# Side-chain edits to a minibinder against a Thioclava DUF6455 protein

The site on this DUF6455 domain-containing protein from Thioclava posed a mixed chemical problem. Its mostly helical surface interspersed leucine, methionine, tryptophan and several alanines with polar and charged groups, so a binder had to cover hydrocarbon without stranding those groups away from water.

Target sequence: MCAAKNLNRHAAMMNRMAQLMGADLSAEMAQGRLSGEGWKDALIRCTECTDPEACVVWLSERDPAQAPAEAPPSYCENRLMMSRLREAARARTEGVE

Starting binder, an 88-residue design presenting a four-stranded sheet: MEIEAKSLKLKKGKSIALVLVKIDGKVYLFVATSAEKGLFNGIEVDPDEDVEEIREKLKEEIPDDEEYKEAAENLVDALEEKIEELKQ

The two are predicted to dock like this:
């Protein structure tokens, strides 16, 4: 039960972080850009975060519906994935055609 | 450890994914949606639970939206064989 609660907490944080990068992880999976294994690996990396409380505060200060964040926090274990999501979202809004 | 994910695009840009994963000998089924208020939630799948019991537990985690509910049913159907495999 404790393990499931910790996994759920980090899955929620990870999903919210992606939304702040301008993406939805379920949409990435539906489009074939994120595999289930990739998602699991990202979740495991998120559970290895040394300061999840800082992440919670960072997330709470922002609203994905209003504006995407410029970049993930530097301490984020998923900062590479999140940065790639942000760049892809930026390309969509710039109308690269 | 074994993983399987199934996903669907829904109307109006909505999407849902179920991720079935075995971690440290325990089987989990996670729900991911594009809903703004939706959070990732996972349930533990007990070896003694049948698929119908798993569906009942999963209902608590699906947004109160008929399209998401129908999609979740279809995705569990698609994962049924793998769920039985991982429970062993």

All structures and binding changes were computed, from a model's assessment of each predicted interface, and none was measured. Each trial edited the parent sequence, the best binder up to that point, which was replaced only by a variant predicted to be better.

## Strands 1, 3 and 4

Trial 1 made p.Asn41Gln in strand 4, where the asparagine only grazed target Asn8. Per the model, the edit probably did not alter affinity. Glutamine made the same marginal contact, suggesting that a longer amide had little to gain there.

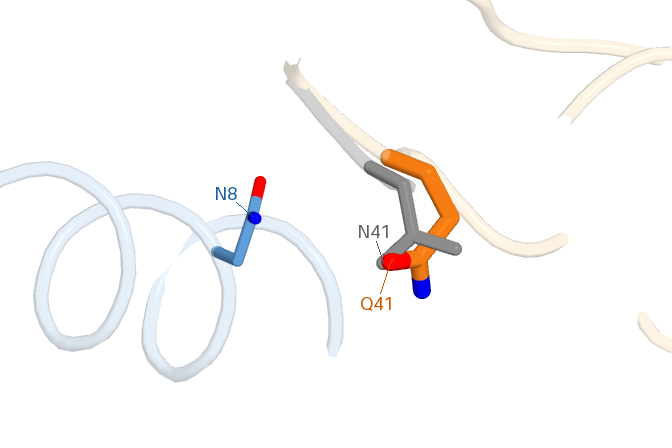
Binder p.Asn41Gln beside target Asn8, with the old side chain in gray, the new one in orange and target residues in blue. Dashes in these pictures mark polar contacts in a single prediction; the discussion ignores those that don't recur across predictions.

Trial 2 made p.Gly38Thr + p.Gly42Leu. Gly38, in a loop, brushed target Asn15, while the backbone of Gly42 in strand 4 hydrogen-bonded to target Asn8. The pair appeared to impair predicted binding. Leu42 kept that bond and added contact with target Ala4 and Asn8, and Thr38 remained peripheral, but binder Ser15 lost its packing against target Ser26. Either glycine may have allowed a backbone shape that larger residues disfavor.

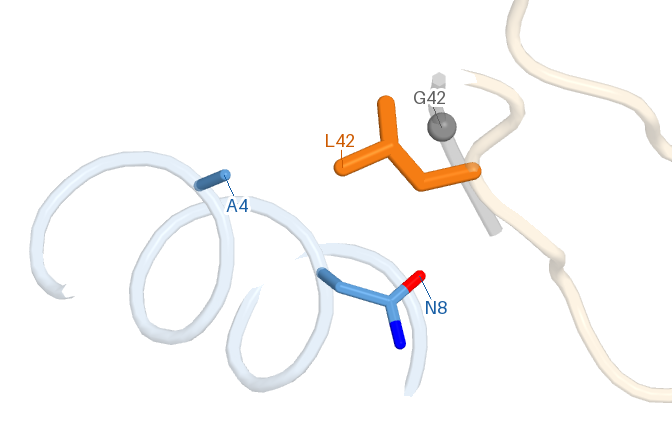
Binder p.Gly42Leu with target Ala4 and Asn8.

Trial 3 made p.Ser7Asn + p.Tyr28Trp. Ser7 in strand 1 lay against target Met29 and Ala30 and hydrogen-bonded to their backbone, and Tyr28 in strand 3 covered target Ala4 and Leu7. Relative to the parent sequence, predicted binding deteriorated sharply. The model could not place the binder with confidence. Both replacements were larger, so crowding at either position was plausible.

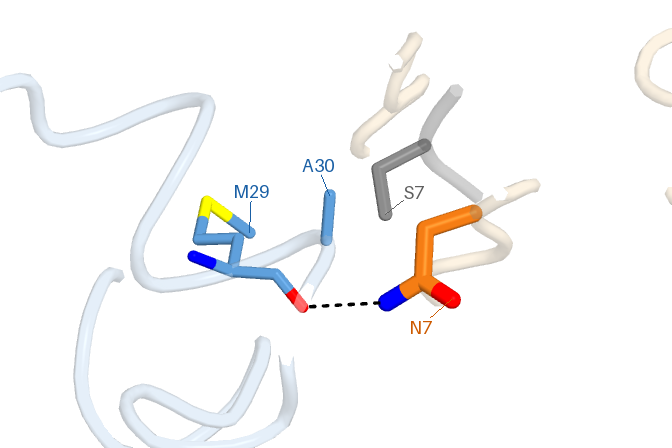
Binder p.Ser7Asn with target Met29 and Ala30.

Trial 4 made p.Phe30Ala + p.Glu36Gln. Phe30 in strand 3 sat among target Leu7, Ala11, Trp39 and Leu43, whereas the loop residue Glu36 skimmed target Gln19 and Ala65. For this variant, computed affinity fell steeply. No reliable binding mode emerged. Removing the ring from a hydrophobic cluster was the likelier cause, although that edit was not tested alone.

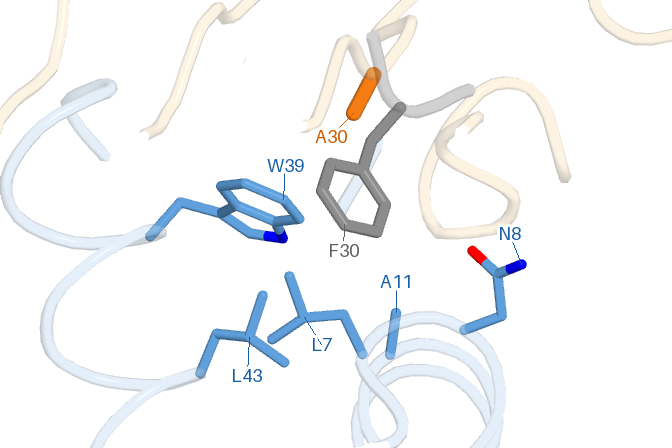
Binder p.Phe30Ala with target Leu7, Asn8, Ala11, Trp39 and Leu43.

## The sheet opposite target Ser26 and Met29

Trial 5 made p.Val19Ile + p.Thr33His. Val19 in strand 2 rested on target Met29 and Trp39, and Thr33 in strand 3 lightly touched target Asn15 and Ser26. The model flagged the pair as possibly neutral for affinity. Ile19 kept both hydrophobic partners, apparently finding room for its extra carbon, and His33 only grazed target Ser26. Binder Ala32 took over from Ala17 in packing against that serine, and binder Ser7 lost its bond to target Met29.

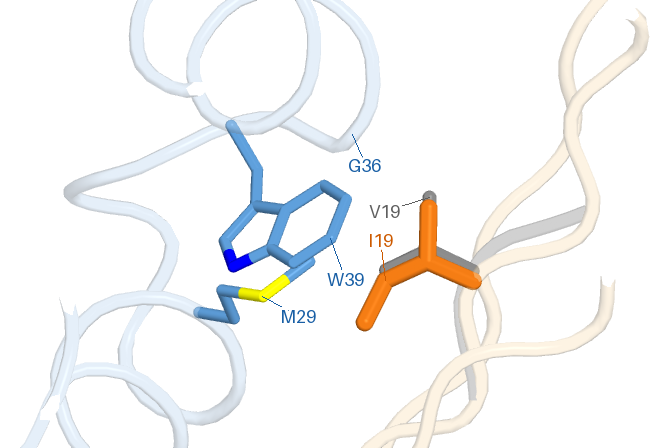
Binder p.Val19Ile with target Met29, Gly36 and Trp39.

Trial 6 made p.Lys9Arg + p.Ala17Gly. Lys9 in strand 1 just reached target Ala30 and Gln31, while Ala17 in strand 2 fitted against target Ser26 and Met29. According to the model, the edits probably lowered affinity. Arg9 engaged both its neighbors more fully, but Gly17 retained only a faint contact with target Ser26. The lost methyl group, or glycine's weak preference for strands, may have outweighed the added contact.

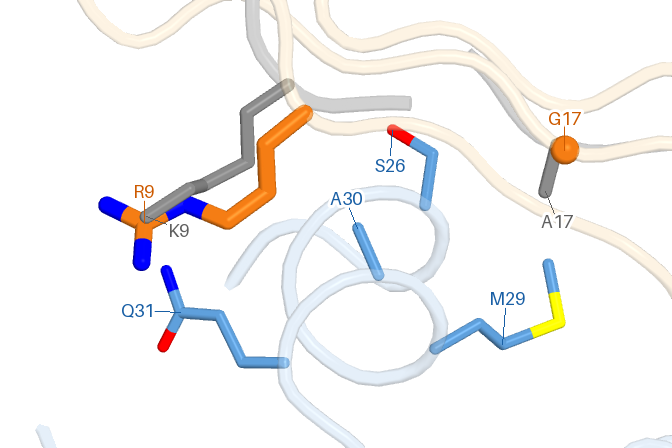
Binder p.Lys9Arg + p.Ala17Gly with target Ser26, Met29, Ala30 and Gln31.

Trial 7 made p.Ala32Lys in strand 3, where the alanine had minimal contact with target Ser26. The edit appeared to impair predicted binding severely. No dependable complex was obtained. The alanine's sparse contact probably reflected its small size, in a space unable to accommodate a long, charged chain.

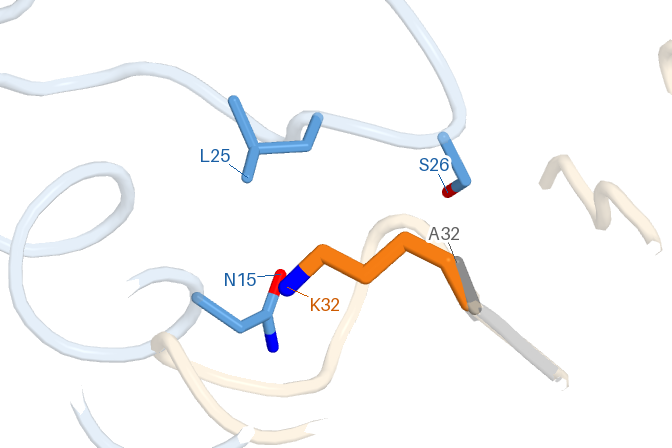
Binder p.Ala32Lys, laid onto the parent's pose, with target Asn15, Leu25 and Ser26.

Trial 8 made p.Ser15Ile + p.Ile16Lys in strand 2. Ser15 nestled against target Ser26 and Ala27, hydrogen-bonding to the former and to the backbone of the latter, while Ile16 brushed target Ser26. Modelled binding was far poorer than that of the parent sequence. The binder's position became uncertain. Isoleucine lacks the hydroxyl available for such bonds, and lysine may also have disturbed the binder's own packing.

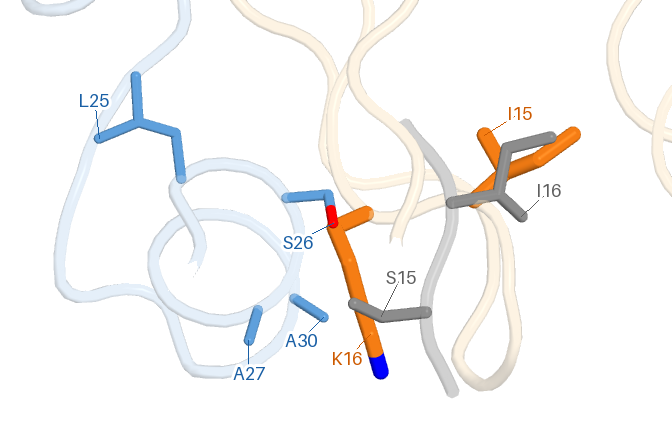
Binder p.Ser15Ile + p.Ile16Lys, laid onto the parent's pose, with target Leu25, Ser26, Ala27 and Ala30.

Trial 9 made p.Ala17Asp, replacing the methyl group that met target Ser26 and Met29. For this variant, expected affinity fell. Asp17 hydrogen-bonded to target Ser26, but the binder shifted: its Ser15 lost the bond to that serine, and its Ser7 lost both packing and bonding to target Met29. A carboxylate seemed a poor fit for this close, partly nonpolar contact.

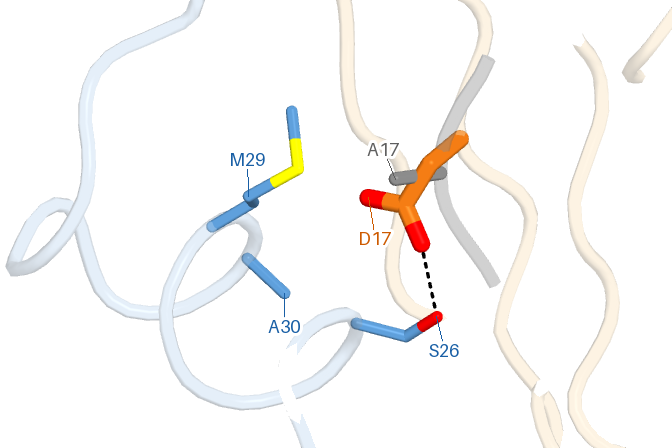
Binder p.Ala17Asp with target Ser26, Met29 and Ala30.

## Position 3 and the phenylalanines

Trial 10 made p.Ile3Val in strand 1, where isoleucine lay across target Gly36, Glu37 and Lys40. The model indicated a possible affinity gain, and the variant became the parent sequence. Valine kept the same partners, and binder Ile23 gained contact with target Ile44. The shorter side chain may have let the sheet settle more closely.

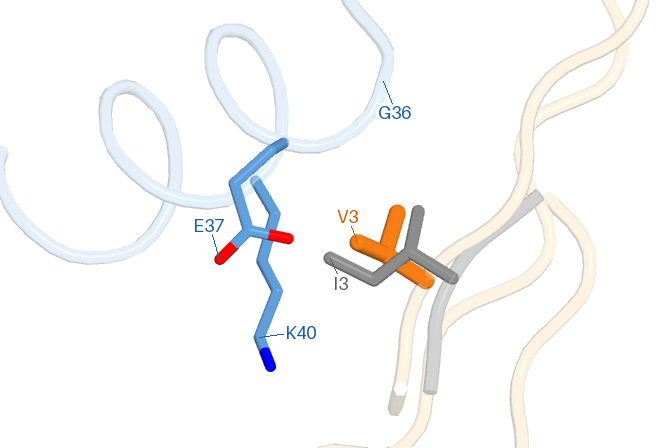
Binder p.Ile3Val with target Gly36, Glu37 and Lys40.

Trial 11 made p.Ala35Met + p.Phe40Ile. The loop residue Ala35 grazed target Gln19, and Phe40 in strand 4 covered target Ala11, Asn15 and Trp39. Per the model, affinity probably did not change. Ile40 kept those contacts and added target Ala12, and the Met35 backbone bonded to target Gln19, while binder Ile23 lost target Ile44. An aromatic ring thus seemed dispensable at position 40.

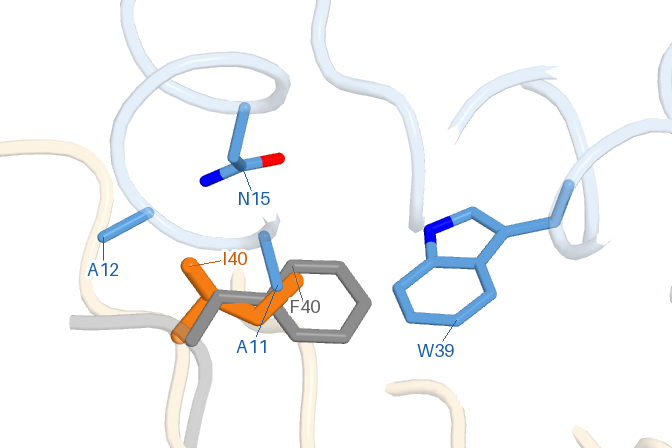
Binder p.Phe40Ile with target Ala11, Ala12, Asn15 and Trp39.

Trial 12 made p.Lys22Asp + p.Phe30Ile. Lys22 in strand 2 lightly touched target Lys40, and Phe30 occupied the hydrophobic cluster around target Leu7 and Trp39. The pair appeared to weaken computed binding greatly. Asp22 made a backbone hydrogen bond to target Lys40, but Ile30 reached only target Trp39. Binder Ser15 and Ile23 also lost packing against target Ser26 and Ile44, respectively. As in trial 4, a smaller residue probably left the cluster underfilled, though a second edit again prevented firm attribution.

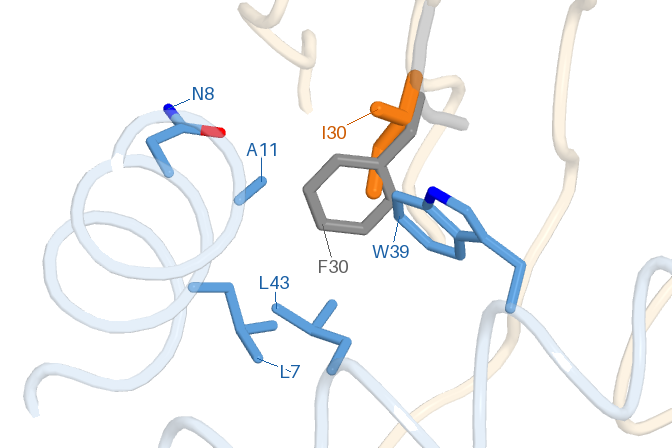
Binder p.Phe30Ile with target Leu7, Asn8, Ala11, Trp39 and Leu43.

Trial 13 made p.Lys22Phe + p.Phe40Asn, changing the lysine near target Lys40 and the ring over target Ala11, Asn15 and Trp39. Relative to the parent sequence, predicted binding deteriorated markedly. Phe22 found no stable partner, Asn40 only skimmed target Asn8, Ala11 and Asn15, and binder Ser15 lost packing against target Ser26. Loss of hydrophobic cover was a likely cause, but replacing Lys22 may have contributed here and in trial 12.

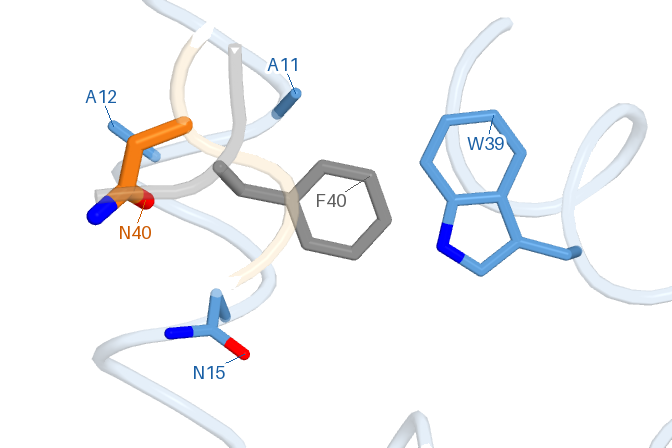
Binder p.Phe40Asn with target Ala11, Ala12, Asn15 and Trp39.

## Strand 1 and the loop near target Asp24

Trial 14 made p.Ser7Ala + p.Ser34Asn. In this parent, Ser7 contacted target Met29 and Ala30 and bonded to the Met29 backbone. The loop residue Ser34 lay against target Asp24, with a backbone hydrogen bond to target Ser26. For this variant, modelled affinity rose, and both edits were carried forward. Ala7 kept the packing without the bond, while Asn34 exchanged the Ser26 bond for one to target Asp24. Either a methyl group suited to nonpolar neighbors or the new polar contact could have helped.

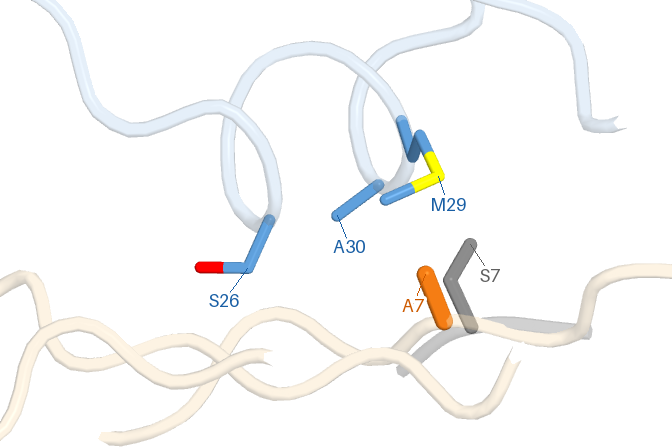
Binder p.Ser7Ala with target Ser26, Met29 and Ala30.

Trial 15 made p.Asn34Asp, replacing the amide that touched and hydrogen-bonded to target Asp24. The prediction pointed to little or no change in affinity. Asp34 stayed against target Asp24 but instead formed backbone hydrogen bonds with target Gln19 and Ser26, and binder Phe40 lost target Ala11. The Asp24 bond therefore seemed replaceable.

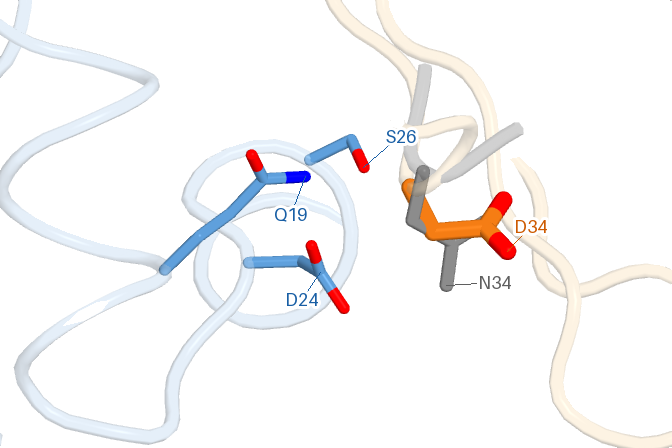
Binder p.Asn34Asp with target Gln19, Asp24 and Ser26.

Trial 16 made p.Ala7Met, where alanine sat against target Met29 and Ala30. According to the model, the edit probably lowered affinity. Methionine kept both partners, binder Lys9 gained target Gln31, and binder Asn34 switched its bond from target Asp24 to Ser26. Binder Ser15 and Ala17, however, lost packing against target Ala27 and Ser26, respectively. The longer chain may have propped the sheet away from the helix.

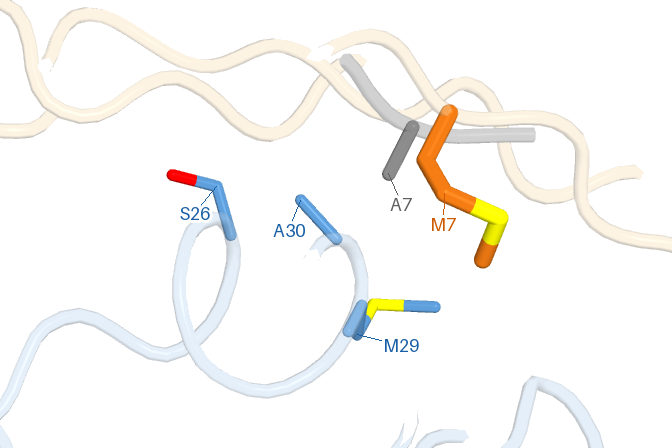
Binder p.Ala7Met with target Ser26, Met29 and Ala30.

Trial 17 made p.Ala7Met + p.Ala17Arg, replacing two alanines that together contacted target Ser26, Met29 and Ala30. The pair appeared to impair predicted binding severely. Arg17 lay on target Met29 and Ala30, Met7 scarcely reached Ala30, and binder Ser15 lost both hydrogen bonds and its packing against target Ser26. The loss exceeded that with Met7 alone, suggesting that arginine added to the crowding.

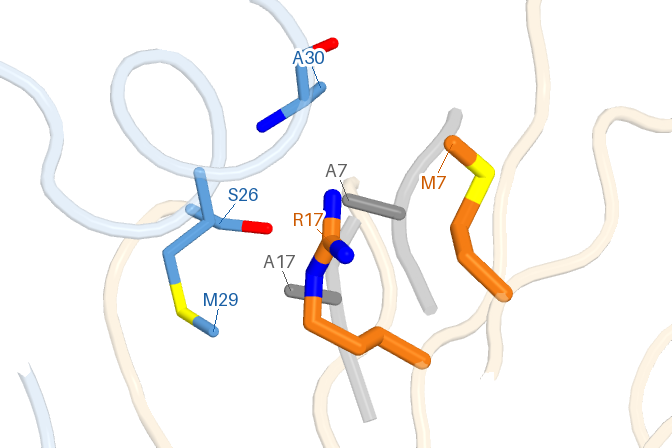
Binder p.Ala7Met + p.Ala17Arg with target Ser26, Met29 and Ala30.

## Strands 1, 2 and 4 and helix 2

Trial 18 made p.Ile16Leu + p.Phe40Leu. Ile16 brushed target Ser26, and Phe40 covered the patch around target Ala11 and Asn15. Relative to the parent sequence, computed binding remained essentially unchanged. Leu16 stayed marginal, and Leu40 contacted target Ala11, Ala12 and Asn15 but not Trp39. As in trial 11, a sizeable aliphatic group seemed sufficient at position 40.

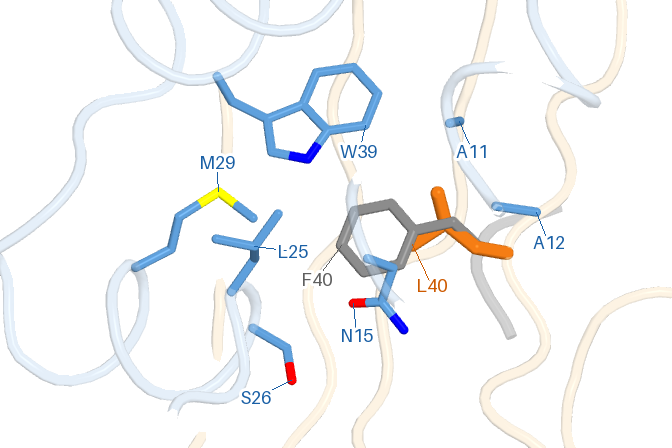
Binder p.Phe40Leu with target Ala11, Ala12, Asn15, Leu25, Ser26, Met29 and Trp39.

Trial 19 made p.Val3Ser + p.Val76Ile. Val3 lay against target Gly36, Glu37 and Lys40, whereas Val76 in helix 2 had no consistent target contact. For this variant, predicted affinity rose, and it became the parent sequence. Ser3 hydrogen-bonded to the side chain and backbone of target Glu37, and the backbone of binder Lys22 bonded to target Lys40. A small hydroxyl plausibly suited this charged patch, although Ile76, still away from the target, could have acted through the fold.

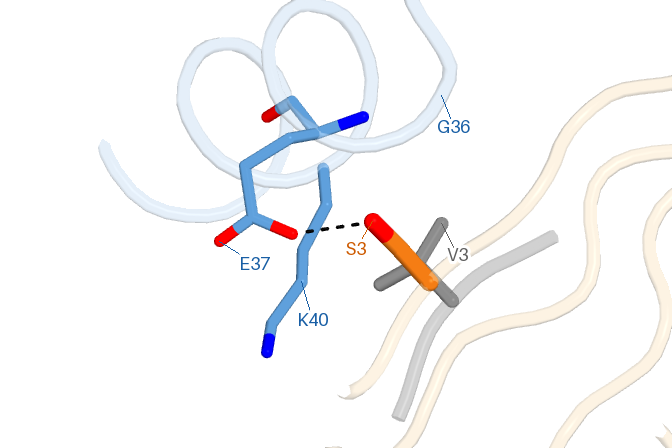
Binder p.Val3Ser with target Gly36, Glu37 and Lys40.

## The assembled interface

The best design came from trial 19 and differed from the start by p.Ile3Ser + p.Ser7Ala + p.Ser34Asn + p.Val76Ile. Its interface was modelled with confidence, and it was predicted to bind far better than the starting binder.

Final sequence: MESEAKALKLKKGKSIALVLVKIDGKVYLFVATNAEKGLFNGIEVDPDEDVEEIREKLKEEIPDDEEYKEAAENLIDALEEKIEELKQ

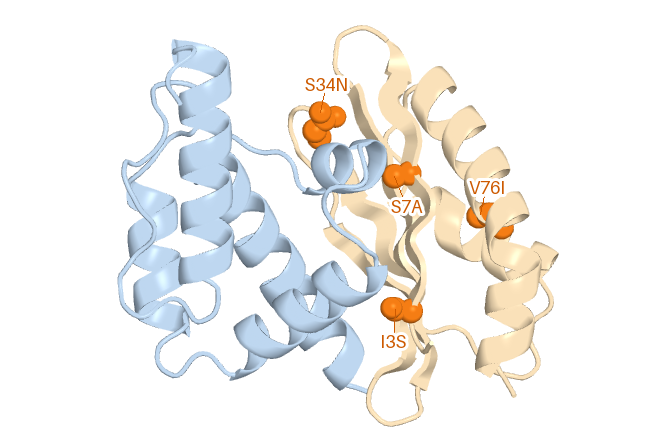
The final complex, with the target in pale blue, the binder in pale orange and side chains that differ from the start as orange spheres.

The predictions favored a binder with a hydrophobic center: phenylalanine at position 30 among target Leu7, Ala11, Trp39 and Leu43, valine or isoleucine at 19 against target Met29 and Trp39, and phenylalanine, isoleucine or leucine at 40 over target Ala11 and Asn15. Binder Val21, Ile23 and Tyr28 extended this surface, though none was varied alone.

Opposite target Ser26 to Ala30, they favored small side chains, with alanine at binder positions 7, 17 and 32 and a hydrogen-bonding serine at 15. Short polar residues suited the margins: serine at 3 for target Glu37, and asparagine or aspartate at 34 beside target Asp24.

The changes to avoid were bulk at binder positions 7, 17 and 32 and charge at the latter two. Less certainly, because the edits came in pairs, the predictions disfavored shrinking Phe30, making position 40 polar, reducing Ala17 to glycine, or replacing Ser15, Lys22 or the glycines at 38 and 42. Added contacts did not by themselves improve predicted binding, particularly when they unsettled binder Ser15 against target Ser26 and Ala27.